Target, the Rpo5 subunit of a DNA-directed RNA polymerase from TACK group archaea: MRSSSKKKIDISNHELVPKHEILQLEEAYKLVKELGIKPEQLPWIRASDPVAKSIGAKPGDIIKITRKSPFTGESVTYRYVITG

Starting design, a 93-residue minibinder: GESKKERKERAILKRRKAYYERGKRFYTELFNEAESKEDKELVAAYFSMFVDFAIEDAIVLMKKMSSKKVKAGFRKAMKQQKKDADKMLALAQ

The predicted pose of the binder on its target:
């Protein structure tokens, strides 16, 4: 039943996969100040979310999501990690 | 007759469908290759995000379009794409 925990898929370096980065504290601070918001006002993602978990994100982190589209170009979005 | 603008808009819809299908094939292959439930859930979560981004792209593109028929094509594709994501999430259970 259980597959080996050592066989983990790594899709982080594929052109079709958005890049996920945990912001450094300085970056997170600048972001929320520039936006004039509290961090929890960003769209949420649970710490238990498979993607958040796969990159080691913890509650309180801000994840920067970067993707490239042949139609609309590069876009950057942010999500605040919550408990759950 | 279809105008030159409408023809360009329809070509964009066709290119988006092809791009989406390439992405769907990529994630479907990864999903089928994943051996554990945890890995299948991870692939499904990434595919769901890919679908969300495809829908965001469609909305941005539609704002610049005038053809009602082409816009209807975008909406129909978005509905099916959401169903594709929901299906893979369900299969990961």
């Amino acid at each position: 039943m259980r597959s080996s925990s050592k066989k983990k898929i790594d899709i982080s370096n594929h052109e079709l996969v958005p890049k996920h980065e945990i912001l450094q504290l300085e970056e997170a601070y600048k972001l929320v100040k520039e936006l004039g918001i509290k961090p929890e006002q960003l769209p949420w993602i649970r710490a238990s979310d498979p993607v958040a978990k796969s990159i080691g994100a913890k509650p309180g982190d801000i994840i920067k999501i970067t993707r490239k589209s042949p139609f609309t170009g590069e876009s950057v979005t942010y999500r605040y990690v919550i408990t759950g | 007759g279809e105008s030159k603008k409408e023809r360009k808009e329809r070509a964009i819809l066709k290119r988006r469908k092809a791009y989406y299908e390439r992405g769907k094939r990529f994630y479907t292959e990864l999903f089928n290759e994943a051996e554990s439930k945890e890995d299948k859930e991870l692939v499904a979560a990434y595919f769901s995000m890919f679908v969300d981004f495809a829908i965001e792209d469609a909305i941005v593109l539609m704002k610049k379009m005038s053809s009602k028929k082409v816009k209807a094509g975008f909406r129909k594709a978005m509905k099916q794409q959401k169903k594709d994501a929901d299906k893979m999430l369900a299969l990961a259970q």

The site on the target includes a loop running through I9, I11, H14, E15, L16, V17 and P18, a helical patch at P50, V51 and S54, and a strand bearing I65 and R67 that leads into the S69–T72 loop. The binder meets this surface with its first two helices. All structures and binding effects described here are computed predictions, not measurements. The starting design is the first running best.

## Trial 1: L42H

The binder's L42, in helix 2, rests against target P50, V51 and S54. Changing it to histidine brings a large predicted loss, and the change is dropped. H42 hydrogen-bonds to S54 but leaves P50 and V51, so the polar contact probably cannot repay the lost hydrophobic packing.

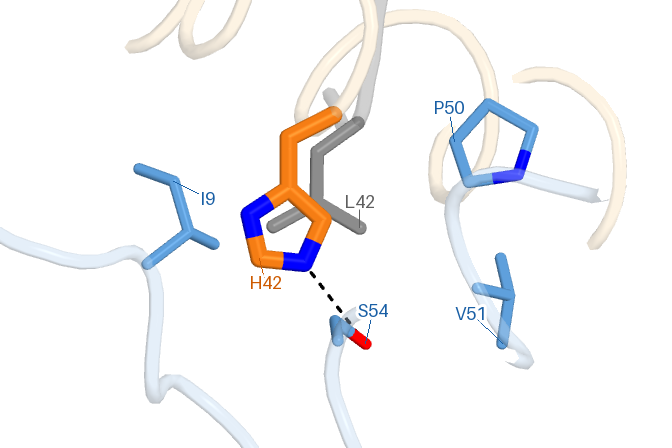
L42H beside target P50, V51 and S54, with the old side chain gray, the new one orange and target residues blue. Throughout, dashed lines are the polar contacts of just the one model drawn; some don't hold up in repeat predictions, and the text doesn't count them.

## Trial 2: F53I

Binder F53, in helix 2, lies against target P18, I65 and R67. Isoleucine is predicted to impair binding and is not kept. It still touches P18 and R67 but misses I65, suggesting that a shorter, branched side chain cannot fill the space the ring occupies.

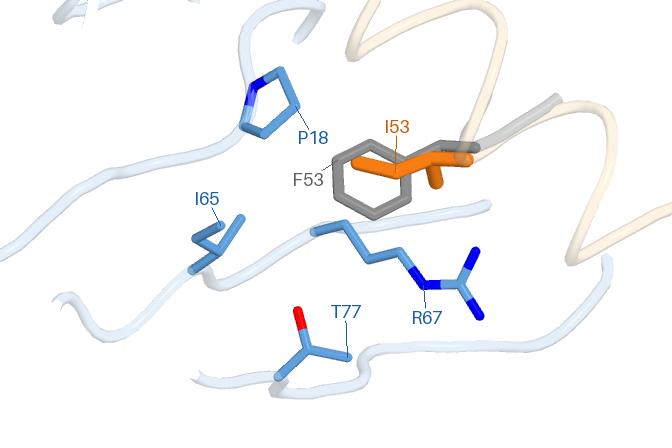
F53I with target P18, I65, R67 and T77.

## Trial 3: D57S

Binder D57, in helix 2, forms a salt bridge with target R67 and hydrogen bonds with S69 and T72. The predicted effect of serine is negative, so aspartate stays. S57 only grazes T72, and binder E56, V60 and L61 lose their contacts too. The carboxylate seems to anchor this end of the helix.

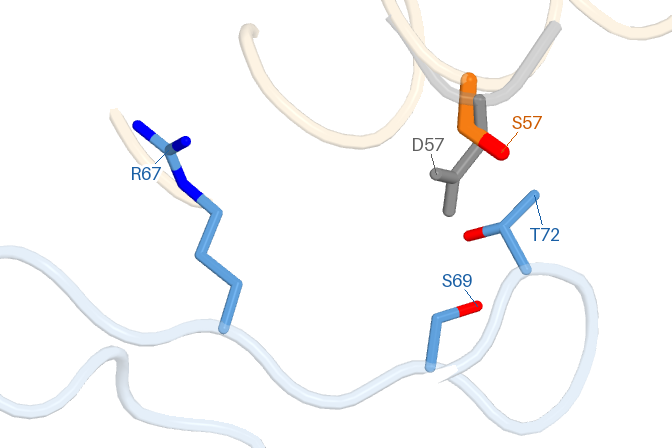
D57S with target R67, S69 and T72.

## Trial 4: Y19L+V43Y

In helix 1, binder Y19 touches target L16, P70 and F71; in helix 2, binder V43 touches target I9. The pair is predicted to be harmless but no improvement, and is set aside. L19 retains only F71, Y43 reaches target I11 instead of I9, and binder I12 settles against F71. Gains may offset losses here.

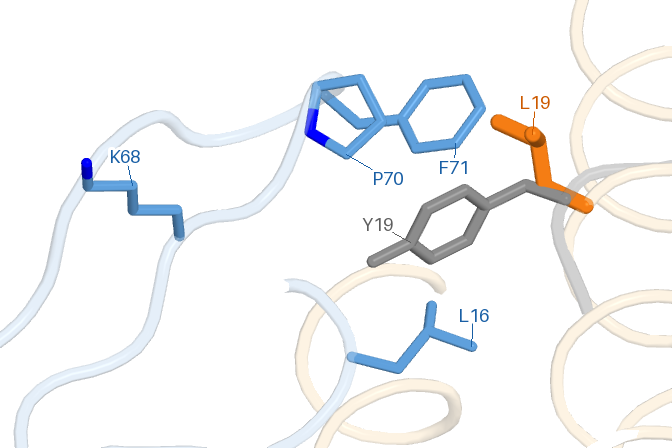
Y19L with target L16, K68, P70 and F71.

## Trial 5: Y27R+Y46F

Binder Y27, in helix 1, hydrogen-bonds to the backbone of target L16, while binder Y46, in helix 2, contacts target I11, V17 and V51. Together the changes are predicted to impair binding severely, and both are discarded. The variant cannot be placed reliably on the target, so its contacts are unknown. Losing either tyrosine's hydroxyl, or bringing a charge near this hydrophobic loop, could be responsible.

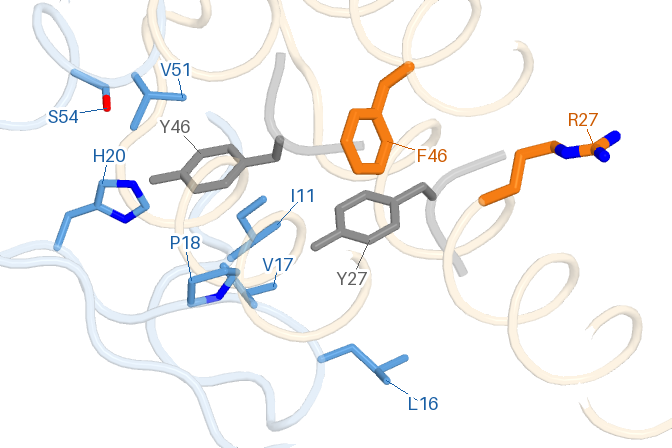
Y27R+Y46F laid onto the earlier design's pose, with target I11, L16, V17 and V51.

## Trial 6: V60T

Binder V60, in helix 2, touches target T72. Threonine leaves predicted binding essentially unchanged, and valine remains. T60 makes the same contact, probably because the two side chains share a shape.

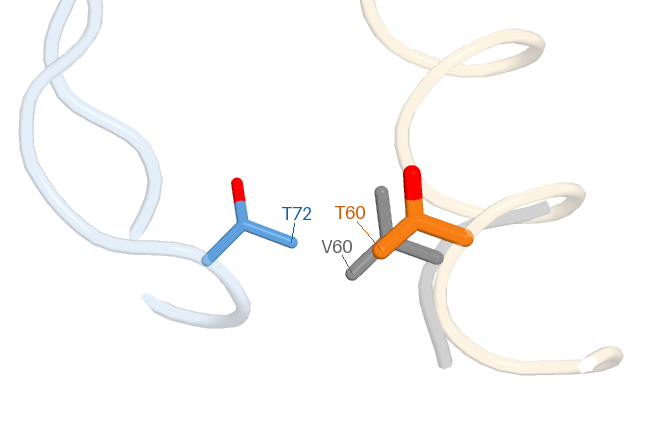
V60T with target T72.

## Trial 7: L30F+E56Q

Binder L30, in helix 1, meets target I11, and binder E56, in helix 2, forms a salt bridge with target R67. The predicted effect is neutral, so neither change is carried forward. F30 reaches both I9 and I11, while Q56 only brushes R67. Either the effects cancel or neither matters much.

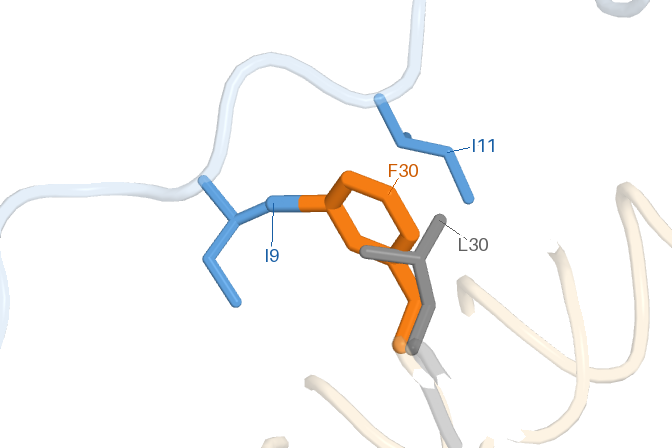
L30F with target I9 and I11.

## Trial 8: Y46F+F53M

Both changes fall in helix 2, where binder Y46 touches target I11, V17 and V51, and binder F53 touches target P18, I65 and R67. The result is a large predicted loss, and the pair is rejected. No trustworthy pose emerges. Y46F, shared with trial 5, is a suspect, but trial 2 shows that replacing F53 can be costly by itself.

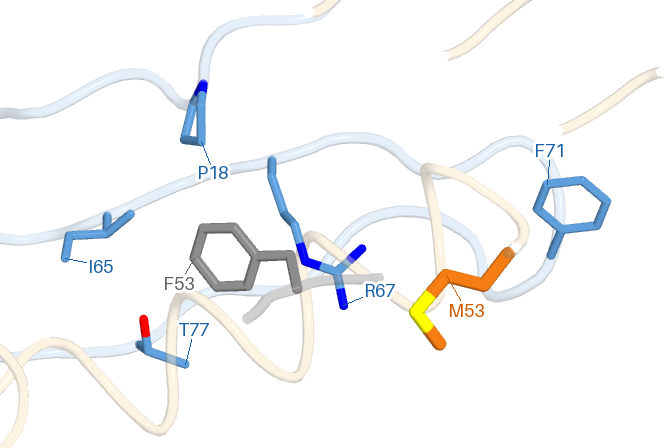
Y46F+F53M laid onto the earlier design's pose, showing F53M with target P18, I65 and R67.

## Trial 9: L42D

Here an acid replaces the binder leucine that covers target P50, V51 and S54. It is predicted to be harmful and is dropped. D42 keeps P50 and forms a salt bridge with target K53, but gives up V51 and S54, and binder Y27 loses its hydrogen bond to target L16. The salt bridge may explain why the loss is milder than with histidine.

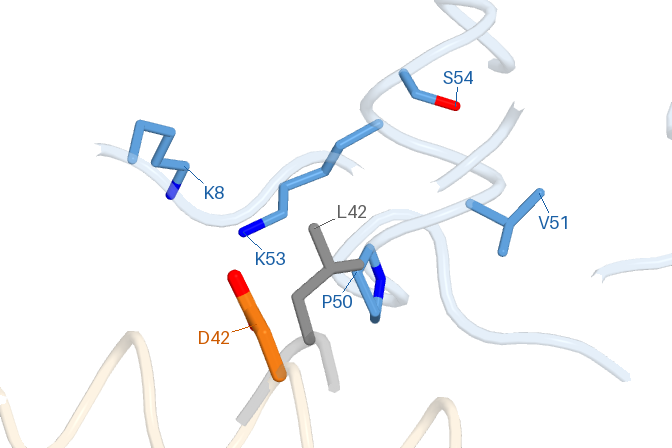
L42D with target P50, V51, K53 and S54.

## Trial 10: E56L

Leucine replaces binder E56, the salt-bridge partner of target R67. There is no appreciable predicted gain or loss, and the running best stands. L56 has no lasting contact with the target. The bridge looks dispensable, perhaps because binder D57 also pairs with R67.

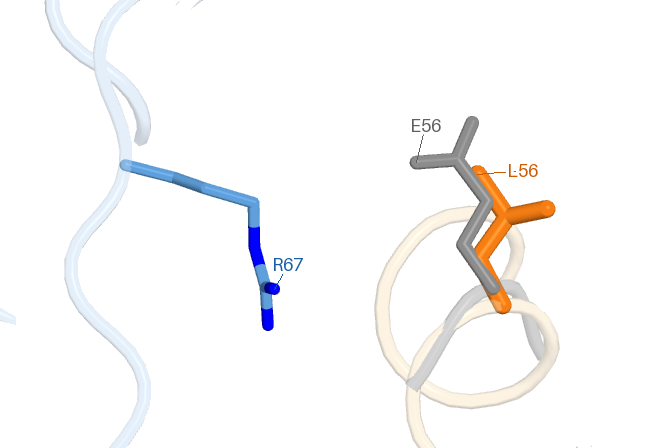
E56L with target R67.

## Trial 11: E56Q

This change removes the charge that binder E56 offers target R67 while preserving its size. It is predicted to be harmless, though not helpful, and is not adopted. Q56 makes no consistent target contact, again suggesting that this position contributes little.

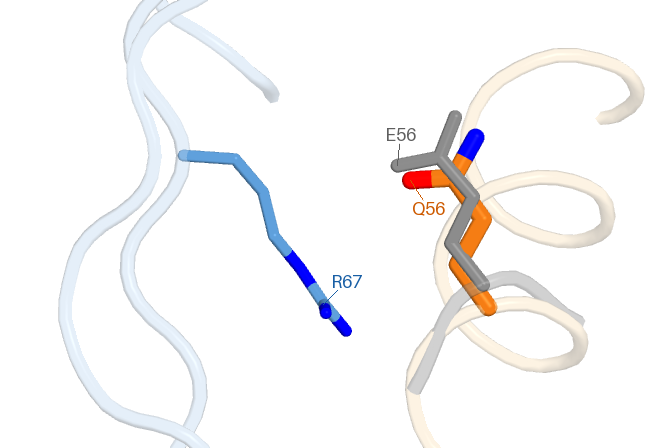
E56Q with target R67.

## Trial 12: L42K

Lysine takes the place of binder L42 against target P50, V51 and S54. The predicted effect is strongly negative, so leucine stays. K42 touches only S54. Histidine, aspartate and lysine all lose V51, which suggests that this patch needs a nonpolar partner; the positive charge of nearby target K53 may further disfavor lysine.

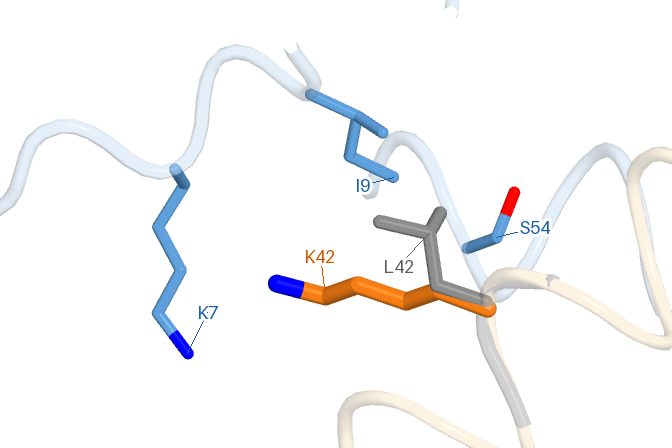
L42K with target K7, I9 and S54, the old binder laid onto the new pose.

## Trial 13: Y19K+E56S

Binder Y19 contacts target L16, P70 and F71, and binder E56 pairs with target R67. This combination is predicted to impair binding greatly and is discarded. Neither new residue holds a contact, and binder R15 and R16 lose target F71 while binder R22 loses target E15. Since other changes at 56 are tolerated, a charge at the hydrophobic position 19 is the likelier cause, though it is not tested alone.

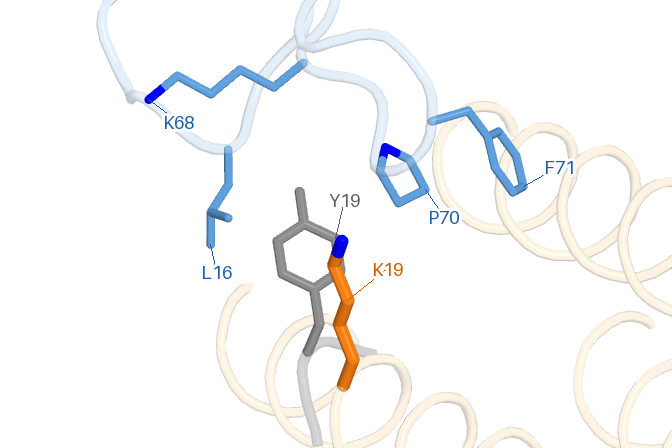
Y19K with target L16, K68, P70 and F71.

## Trial 14: R22L+F26M

In helix 1, binder R22 forms a salt bridge with target E15, and binder F26 lies across target H14, L16 and V17. The pair gives a predicted loss and is not kept. L22 trades the bridge for contact with L16, and M26 no longer reaches V17. Either missing interaction could account for the result.

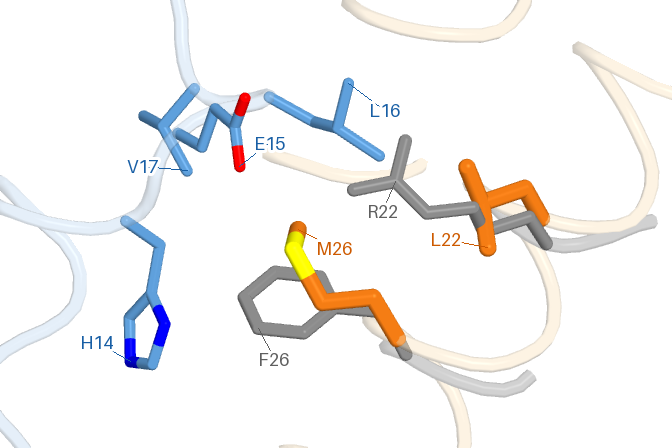
R22L+F26M with target H14, E15, L16 and V17.

## Trial 15: R16H

Binder R16, in helix 1, leans on target F71. Histidine is predicted to improve binding, and this variant becomes the running best. H16 touches the same residue, so the contacts do not explain the gain. Removing a positive charge from a strongly basic stretch of helix is one possibility.

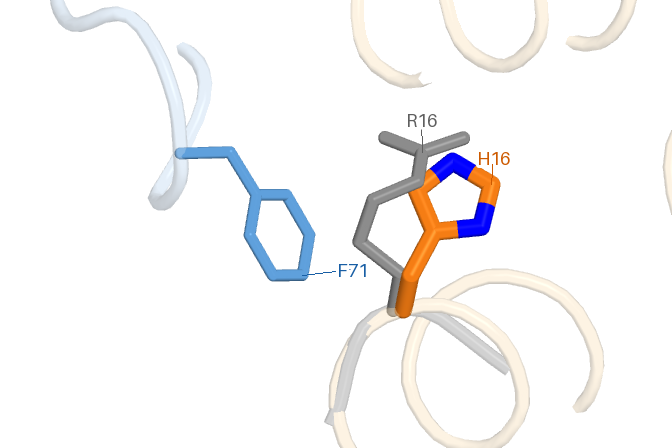
R16H with target F71.

## Trial 16: M49K

Binder M49, in helix 2, touches target P18 and H20. The predicted effect of lysine is positive, and it joins R16H in the running best. K49 leaves P18, lies along target H20 and V51, and forms a salt bridge with target D49. Lysine probably suits this spot because its hydrocarbon stem can pack while its tip reaches an acid.

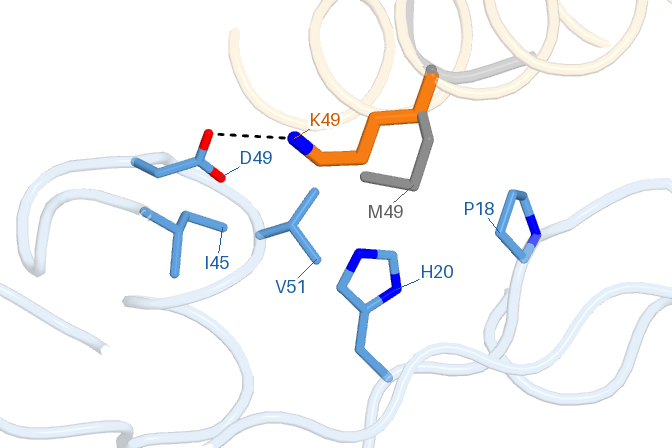
M49K with target P18, H20, D49 and V51.

## Trial 17: A45S

Binder A45, in helix 2, sits against target P50. Serine makes little predicted difference and is not retained. S45 keeps P50 and adds a hydrogen bond to target D49, which may only repay the cost of taking the hydroxyl out of water.

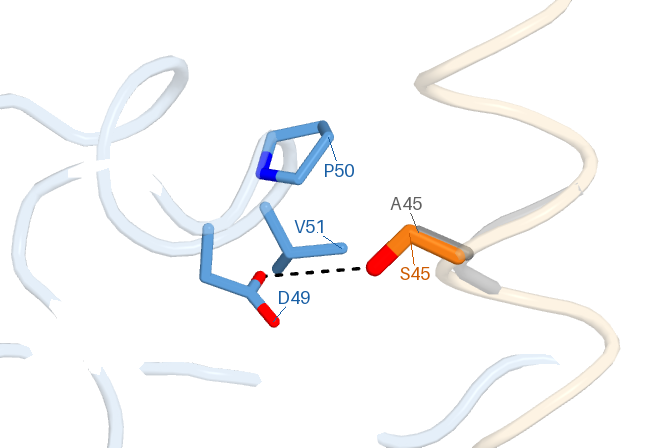
A45S with target D49, P50 and V51.

## Trial 18: I12L+L61V

Binder I12, in helix 1, just grazes target F71, which binder L61 contacts from helix 2. The pair is predicted to be helpful, and both changes enter the running best. L12 and V61 each rest against F71. Binder Y19 leaves F71 and hydrogen-bonds to the backbone of target K68, while binder D57 loses its hydrogen bond to target T72 and binder V60 its contact there. The target loop seems to sit better between the helices, but neither change can be credited alone.

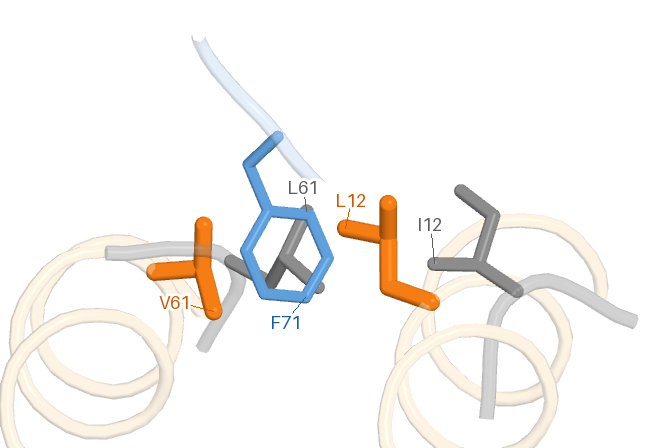
I12L+L61V with target F71.

## Trial 19: F26H+V61L

Binder F26 covers target H14, L16 and V17, and binder V61, here returned to leucine, touches target F71. The pair is predicted to impair binding and is dropped. H26 loses V17, as M26 did. L61 still touches F71, but binder Y19 loses its bond to target K68 and the earlier T72 contacts return. This suggests that position 61 influences how the loop sits, although the loss could come from either change.

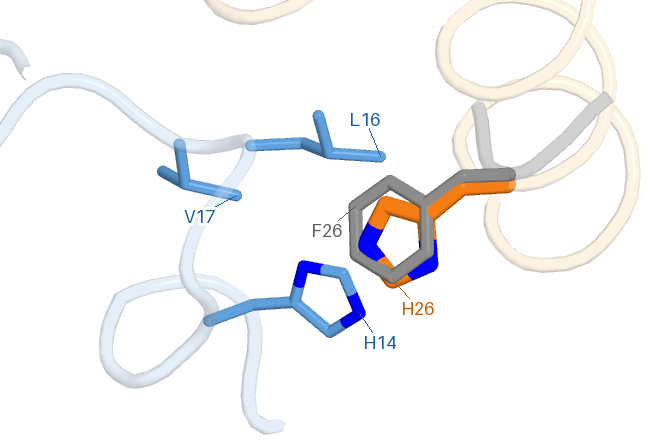
F26H with target H14, L16 and V17.

## The final design and what the target wants

The best design overall carries I12L+R16H+M49K+L61V. It has a confidently modelled interface and a large predicted gain over the start.

Final sequence: GESKKERKERALLKRHKAYYERGKRFYTELFNEAESKEDKELVAAYFSKFVDFAIEDAIVVMKKMSSKKVKAGFRKAMKQQKKDADKMLALAQ

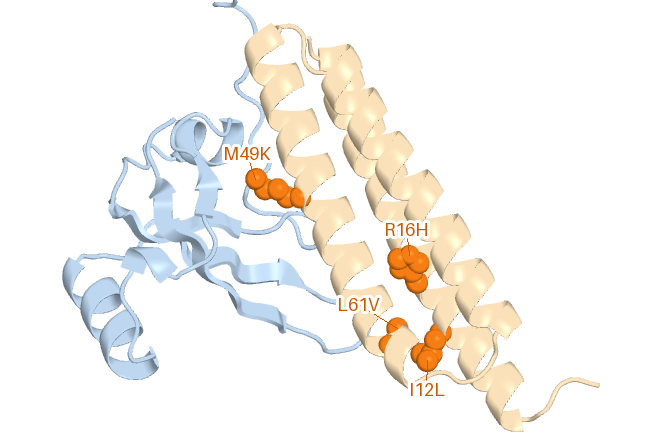
The whole final complex, with the target pale blue, the binder pale orange and side chains that differ from the start as orange spheres.

The predictions favor a hydrophobic center with well-placed charges around it. In binder helix 2, the clearest preferences are leucine at 42 for target P50 and V51, phenylalanine at 53 for target P18, I65 and R67, aspartate at 57 for target R67 and S69, and lysine at 49 for target D49.

Evidence from paired changes, which is less certain, favors keeping binder Y27 and Y46 against the target's I11–V17 stretch, F26 over target V17, R22 beside target E15, and a largely nonpolar side chain at 19. Around target F71, the predictions favor binder L12 with V61. They also favor H16, although it makes no steady contact in the final model.

Binder positions 45, 56 and 60 tolerate the changes tried. The things to avoid are polar or charged residues at 42, shorter side chains at 53 or 57, and probably lysine at 19. A new hydrogen bond or salt bridge is no guarantee of a predicted gain, especially when it costs hydrophobic packing.